Mutating a minibinder against a JAB domain-containing protein

The target is a JAB domain-containing protein from Desulfovibrionales.

Target sequence: MQELTFTAQGSSLVVTLTPNVLAHFEANAQRGGRSEAGGQLFGTFPAPNIMKVEKATGPVSAYRRFWNRIILNQRADQREINAEFEKGLHYLGDWHTHPATIPTPSPMDYQTFQSRFQKSTHELHAMLMVIVGTNPFPGGLWVGLQNNSISTKLVLPYS

Starting binder sequence: GTVELDEGMPLEIDPVNGLIIIFVIVDGEQVVKITFPDPGDDPEFDRQMLEAFQRFARDYRAAEAAGDEDRIDAAIDDLIDDLNDVFDDFDRRQ

In silico complex, binder last:
Amino acid sequence: MQELTFTAQGSSLVVTLTPNVLAHFEANAQRGGRSEAGGQLFGTFPAPNIMKVEKATGPVSAYRRFWNRIILNQRADQREINAEFEKGLHYLGDWHTHPATIPTPSPMDYQTFQSRFQKSTHELHAMLMVIVGTNPFPGGLWVGLQNNSISTKLVLPYS
Amino acid sequence: GTVELDEGMPLEIDPVNGLIIIFVIVDGEQVVKITFPDPGDDPEFDRQMLEAFQRFARDYRAAEAAGDEDRIDAAIDDLIDDLNDVFDDFDRRQ
Repeated sequence: MQELTFTAQGSSLVVTLTPNVLAHFEANAQRGGRSEAGGQLFGTFPAPNIMKVEKATGPVSAYRRFWNRIILNQRADQREINAEFEKGLHYLGDWHTHPATIPTPSPMDYQTFQSRFQKSTHELHAMLMVIVGTNPFPGGLWVGLQNNSISTKLVLPYS
Repeated sequence: GTVELDEGMPLEIDPVNGLIIIFVIVDGEQVVKITFPDPGDDPEFDRQMLEAFQRFARDYRAAEAAGDEDRIDAAIDDLIDDLNDVFDDFDRRQ
């Protein structure tokens, strides 16, 4: 599977999802009654405007048993972030699945990502949110960034 | 607002436009965050939630006093299981 590259309208920002990450999302997509899955995203910054997502963790046990409820083990999440940092990977954001063909964030999704961004101490100006739907990629992906109080949906390069 | 559990453990409860957000905070650190739709007036849901958090407070502090990191992790996992059971029960009663 080829990598996918997303951009923000009117920005030089580039987010690349590597084949390994896309395979992880595909393996966890909610087809056939599969439970909601989720985890964290890790990667590197090959250039100041490029965020390369190299690893998706999870699914964590009992993550989002229900689509409309989120329970986060923040102690375990921070431990994972520290461990991945020791391996040279930065925490970039979170991913989770929706049973929808074309996913869109719920109010709960936005609140969760805004809260995590405001609580984090990091050098980034944005935090990544990826929602995995059931349609083939890229159509089955919602990719966005949360900064300060603004969420920005990312799009594939011009087509 | 803040609600004090047994063993001096605070919960922060924040209602936001039809959602309820609860943070379990231990010694100034957030260890669990729960977000769910406001169930409305449901005393049984409230009772089950409180019982889950009170069990957690006791188990966590006992594990902490023993210096047992595995039991600390287990207390968090047990809380998550209890909360999912509360949600399951709530859904069945609708």

All structures here, and all judgments of whether a mutation strengthens, weakens or maintains binding, are computed rather than measured.

Round 1 tests p.Asp73Glu in the binder's second helix, where Asp73 forms salt bridges with target Arg75 and Arg79. Predicted affinity decreases sharply, and the starting sequence remains the working design. The variant cannot be placed reliably on the target. Glutamate keeps the charge but adds a methylene group, so the exact reach of the carboxylate may matter.

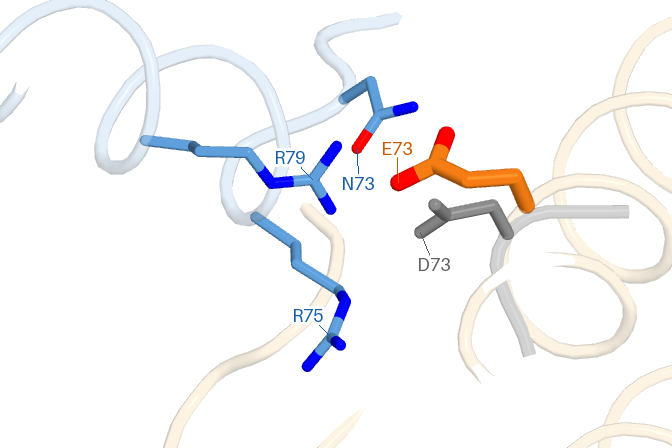
The p.Asp73Glu variant overlaid on the earlier pose, with the old side chain gray, the new one orange, and target Asn73, Arg75 and Arg79 blue. Throughout, dashed lines are the polar contacts of just the one model drawn; the text counts only contacts that most of the models share.

Round 2 makes p.Pro37Asn in the binder's fourth strand, at a proline resting against target Asn68. Predicted affinity increases, and the mutation enters the working design. Asn37 keeps that contact and adds a backbone hydrogen bond to Asn68, while binder Asp91 loses its salt bridge to target Arg69. Proline lacks an amide hydrogen and restricts the backbone, so replacing it probably lets the binder and target strands pair further.

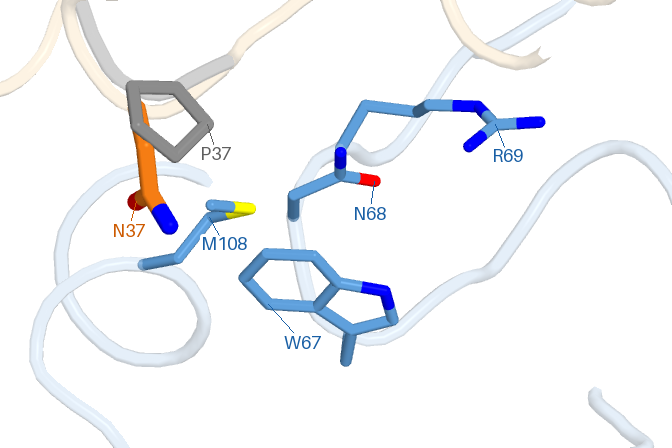
The p.Pro37Asn site with target Trp67, Asn68, Arg69 and Met108.

In round 3, p.Phe87Ser removes a ring on the binder's second helix that lies against target Arg69. The calculation disfavors the change, so Phe87 stays. Serine still touches Arg69, but presumably offers much less surface to the arginine's long side chain.

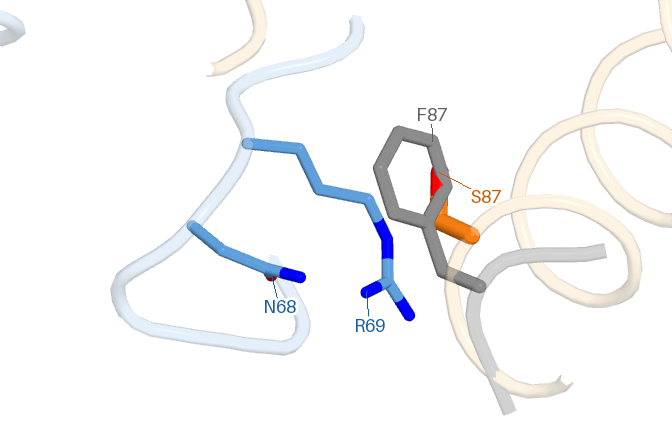
The p.Phe87Ser site with target Asn68 and Arg69.

Round 4 introduces p.Asn84Leu on the same helix, where the asparagine hydrogen-bonds to target Arg69. This is computed to be strongly unfavorable and is discarded. Leucine contacts target Ile71 instead. Binder Asp88 and Asp91 gain salt bridges, but binder Lys33 lets go of target Gln74, and the backbone bond gained in round 2 disappears. The polar contact may help hold the paired strands in position.

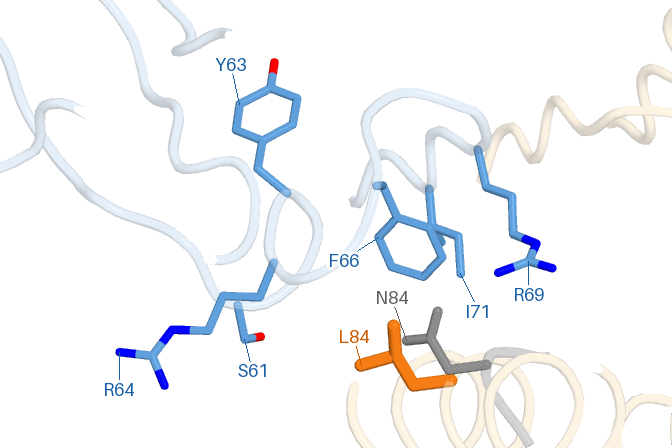
The p.Asn84Leu site with target residues including Phe66, Arg69 and Ile71.

Round 5 tries p.Phe87Tyr, adding a hydroxyl to the binder ring beside target Arg69. Predicted affinity decreases, and the working design keeps phenylalanine. Tyrosine meets the same arginine, so the contacts do not explain the loss; the hydroxyl may be awkward to accommodate.

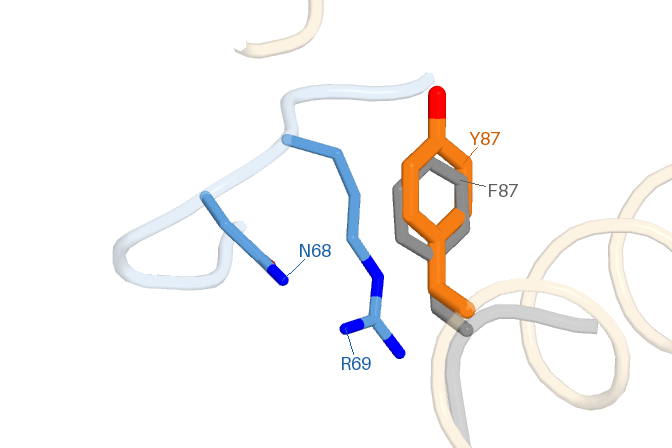
Target Asn68 and Arg69 around p.Phe87Tyr.

Round 6 brings p.Val31Asp to the binder's fourth strand, where the valine's backbone hydrogen-bonds to that of target Gln74. Predicted affinity is essentially unchanged, and Val31 is retained. Aspartate keeps this bond and engages target Arg75 through backbone pairing, packing and a salt bridge. Other contacts shift, with binder Lys33 losing interactions with target Leu72 and Gln74, so gains and losses may cancel.

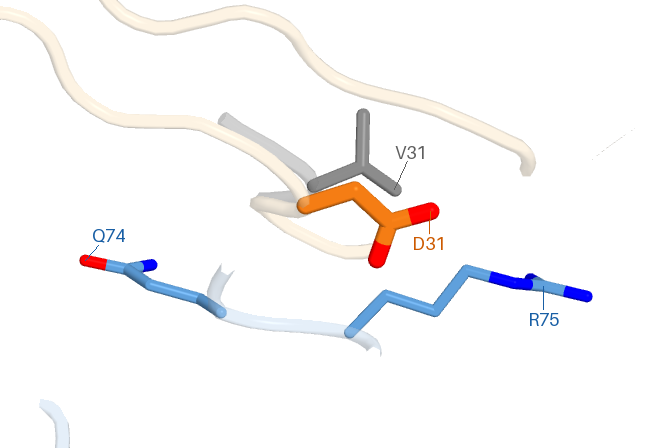
The p.Val31Asp site with target Gln74 and Arg75.

In round 7, p.Ile72Tyr replaces a side chain on the binder's second helix that leans on target Arg75. The calculation heavily disfavors it, and it is dropped. No dependable bound arrangement emerges, leaving no new contacts to inspect. The large, rigid ring plausibly crowds this spot.

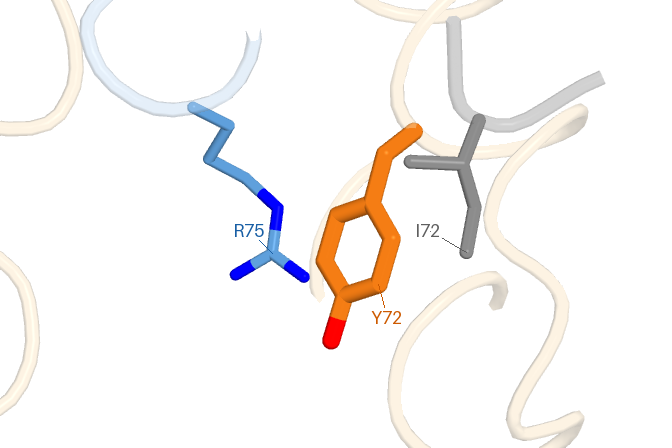
The p.Ile72Tyr site with target Arg75.

Round 8 tests p.Phe87Trp, enlarging the binder ring that contacts target Arg69. The mutation is computed to be unfavorable and is not kept. Tryptophan reaches target Asn68 as well as Arg69, which suggests that fit matters more here than added surface.

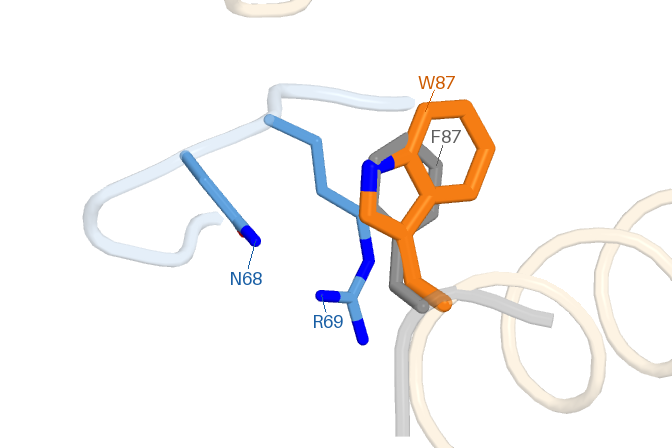
Target Asn68 and Arg69 beside p.Phe87Trp.

Round 9 makes p.Ile80Gln in the binder's second helix, where isoleucine sits against target Tyr63 and Ile71. Predicted affinity decreases, so Ile80 remains. Glutamine still meets Ile71 but trades Tyr63 for target Ala62, hydrogen-bonding to its backbone, and binder Asp91 regains its salt bridge to target Arg69. These gains probably do not repay the cost of moving an amide from water into a nonpolar patch.

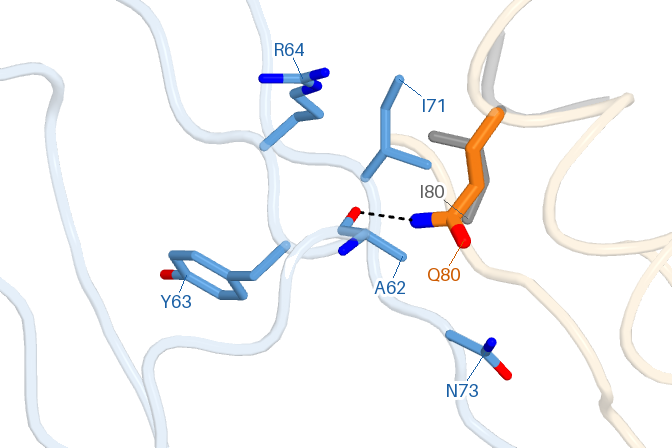
The p.Ile80Gln site with target Ala62, Tyr63, Arg64, Ile71 and Asn73.

With p.Phe87Asn, round 10 puts a small amide in place of the binder ring on target Arg69. The calculation disfavors it, and Phe87 stays. Asparagine still touches Arg69, while contacts elsewhere are both gained and lost. Since serine, tyrosine and tryptophan also fall short, the site seems to prefer phenylalanine's particular size and wholly nonpolar ring.

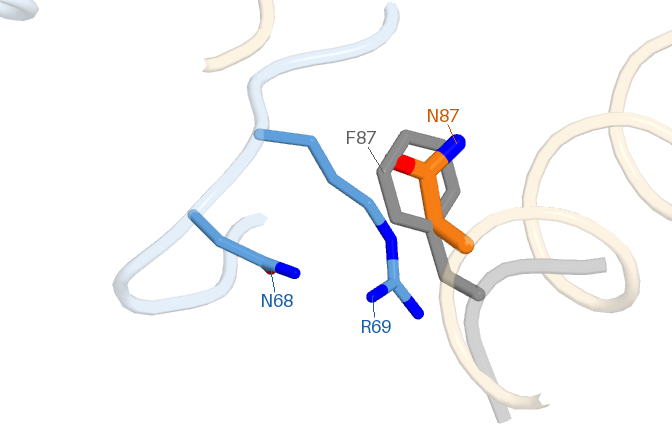
The p.Phe87Asn site with target Asn68 and Arg69.

Round 11 reverses a charge on the binder's second helix with p.Glu69Lys, at a glutamate that forms a salt bridge with target Arg75. There is a large decrease in predicted affinity, and the mutation is set aside. How the variant would sit on the target is uncertain, but repulsion between lysine and the arginine is a likely cause.

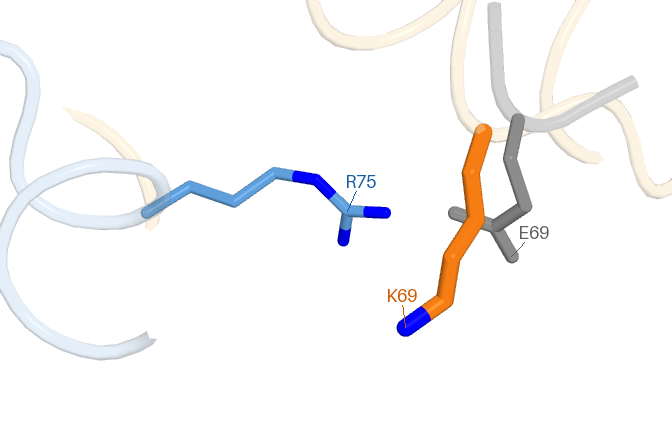
The p.Glu69Lys variant overlaid on the earlier pose, with target Arg75.

Round 12 tries p.Phe36Val in the binder's fourth strand, where another ring rests on target Arg69. This is computed to be unfavorable, leaving Phe36 in place. Valine maintains the contact, but binder Lys33 loses its packing against target Leu72 and its hydrogen bond to target Gln74. Although valine generally suits strands, it may be too small to support this one against the target.

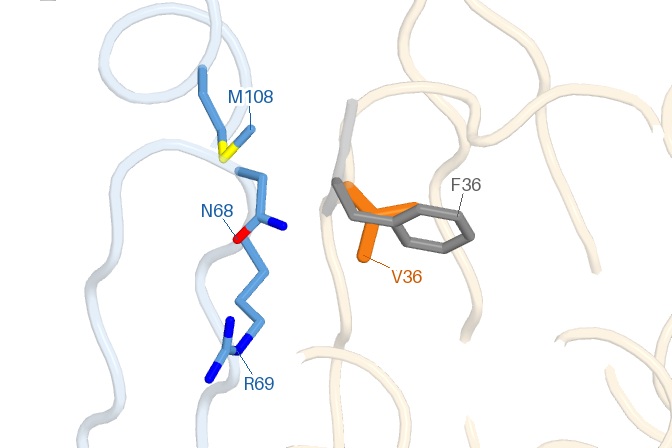
The p.Phe36Val site with target Asn68, Arg69 and Met108.

In round 13, p.Ile80Met changes the binder residue touching target Tyr63 and Ile71. The calculation finds little difference, and isoleucine is kept. Methionine leaves Tyr63 and spreads across target Ala62, Ile71, Leu72 and Asn73, while binder Asp81 and Asp91 gain salt bridges. Set beside the glutamine result, this suggests that nonpolar character matters more here than exact shape.

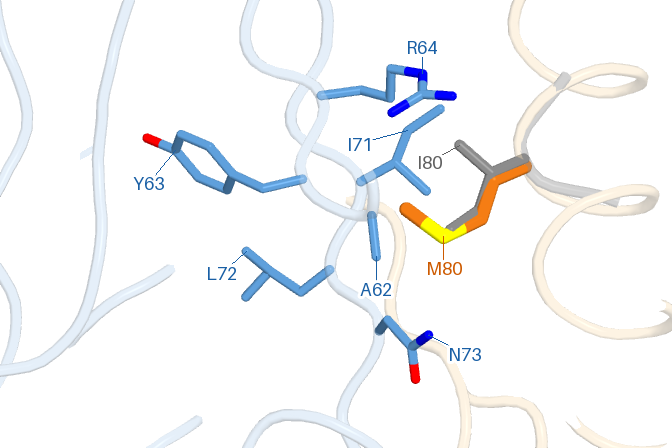
The p.Ile80Met site with target Ala62, Tyr63, Arg64, Ile71, Leu72 and Asn73.

Round 14 introduces p.Lys33Met in the binder's fourth strand. The lysine has backbone hydrogen bonds and packing with target Leu72 and Gln74, and also hydrogen-bonds to target Ser115. The calculation favors the mutation, which joins p.Pro37Asn in the working design. Methionine preserves the Leu72 and Gln74 interactions and exchanges the Ser115 hydrogen bond for packing against target Thr112 and Ser115. It likely fills the space between the target's strand and helix without the cost of burying a charge.

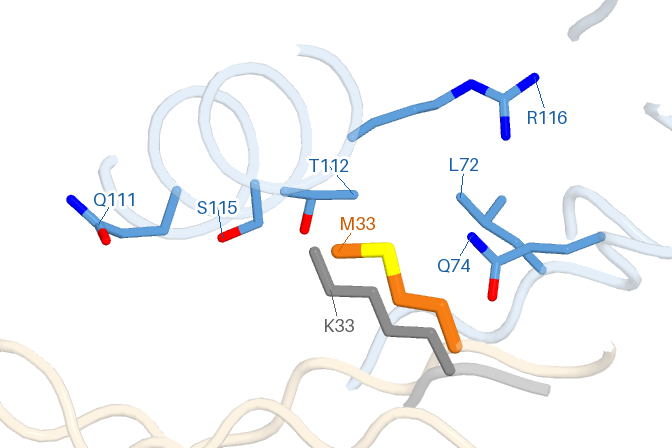
The p.Lys33Met site with target Leu72, Gln74, Gln111, Thr112, Ser115 and Arg116.

Round 15 tests p.Ile72Ala, shortening a binder side chain that lies along target Arg75. Predicted affinity holds about level, and the mutation is not adopted. Alanine only grazes Arg75, and binder Glu69 loses its salt bridge there, but binder Tyr60 now contacts the arginine and binder Asp77 hydrogen-bonds to target Asn73. Neighbors can apparently make up for a smaller residue more easily than they can make room for tyrosine.

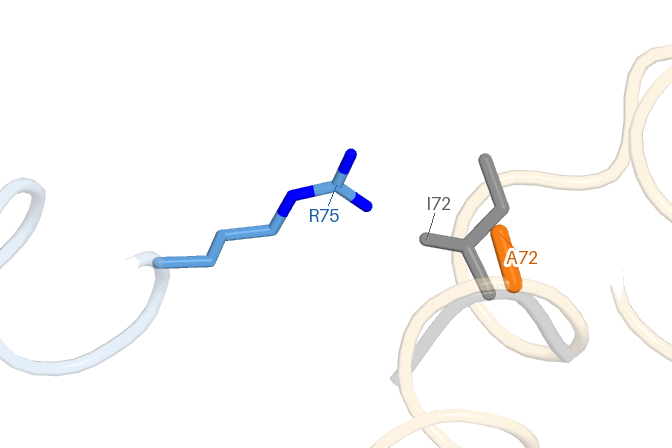
Target Arg75 beside p.Ile72Ala.

Round 16 makes p.Glu12Ile in the binder's second strand, where glutamate forms a salt bridge with target Lys119. The change is computed to be roughly neutral, so Glu12 stays. Isoleucine has no lasting contact with the target. The salt bridge probably contributes little, as is common for charge pairs exposed to water.

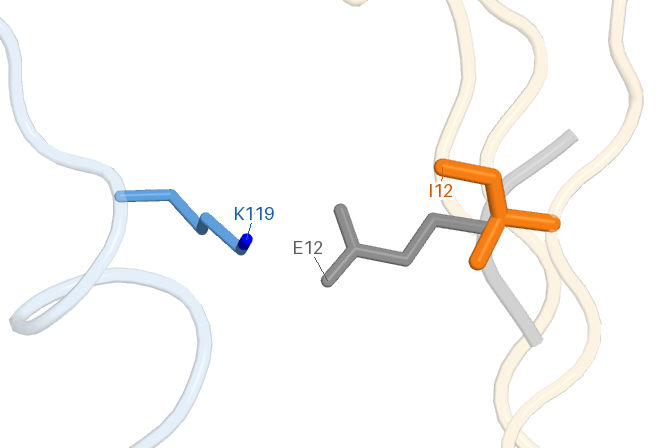
The p.Glu12Ile site with target Lys119.

The best design overall carries p.Lys33Met + p.Pro37Asn. Its predicted affinity is far higher than that of the starting binder, and its interface is modelled with confidence.

Final binder sequence: GTVELDEGMPLEIDPVNGLIIIFVIVDGEQVVMITFNDPGDDPEFDRQMLEAFQRFARDYRAAEAAGDEDRIDAAIDDLIDDLNDVFDDFDRRQ

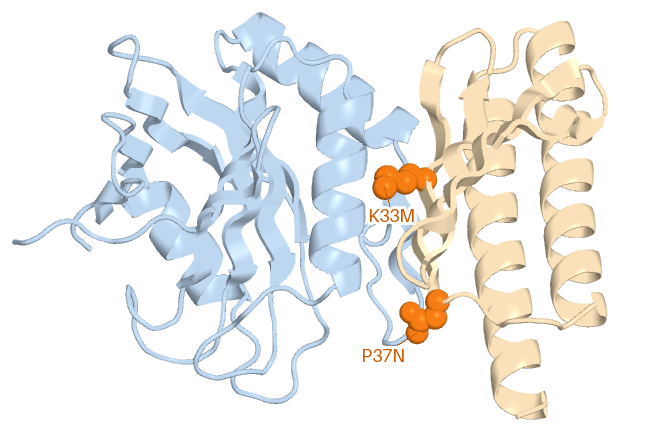
The whole final complex, with the target pale blue, the binder pale orange, and the side chains of binder Met33 and Asn37 as orange spheres.

Against this target, the predictions favor a binder strand, residues 31 to 37, that pairs backbone to backbone with the target from Asn68 to Arg75. On that strand they prefer asparagine to proline at 37, probably for its freer backbone, and phenylalanine to valine at 36. At 33 they prefer a flexible, uncharged methionine that reaches target Thr112 and Ser115.

Alongside it, the predictions favor a binder helix that presents Glu69 and the short Asp73 to the positive patch of target Arg75 and Arg79. Binder position 80 does best with a nonpolar side chain over target Ile71, while binder Asn84 and Phe87 supply a hydrogen bond and a plain aromatic ring to target Arg69. Binder positions 12 and 31 tolerate the replacements tried, and 72 can shrink.

The binder changes to avoid, by these predictions, are a positive charge at 69, a bulky ring at 72, a longer acid at 73, a polar amide at 80, leucine at 84, and smaller, larger or more polar substitutes for Phe87. Extra contacts alone are a poor guide, since several variants gain them with no increase in predicted affinity.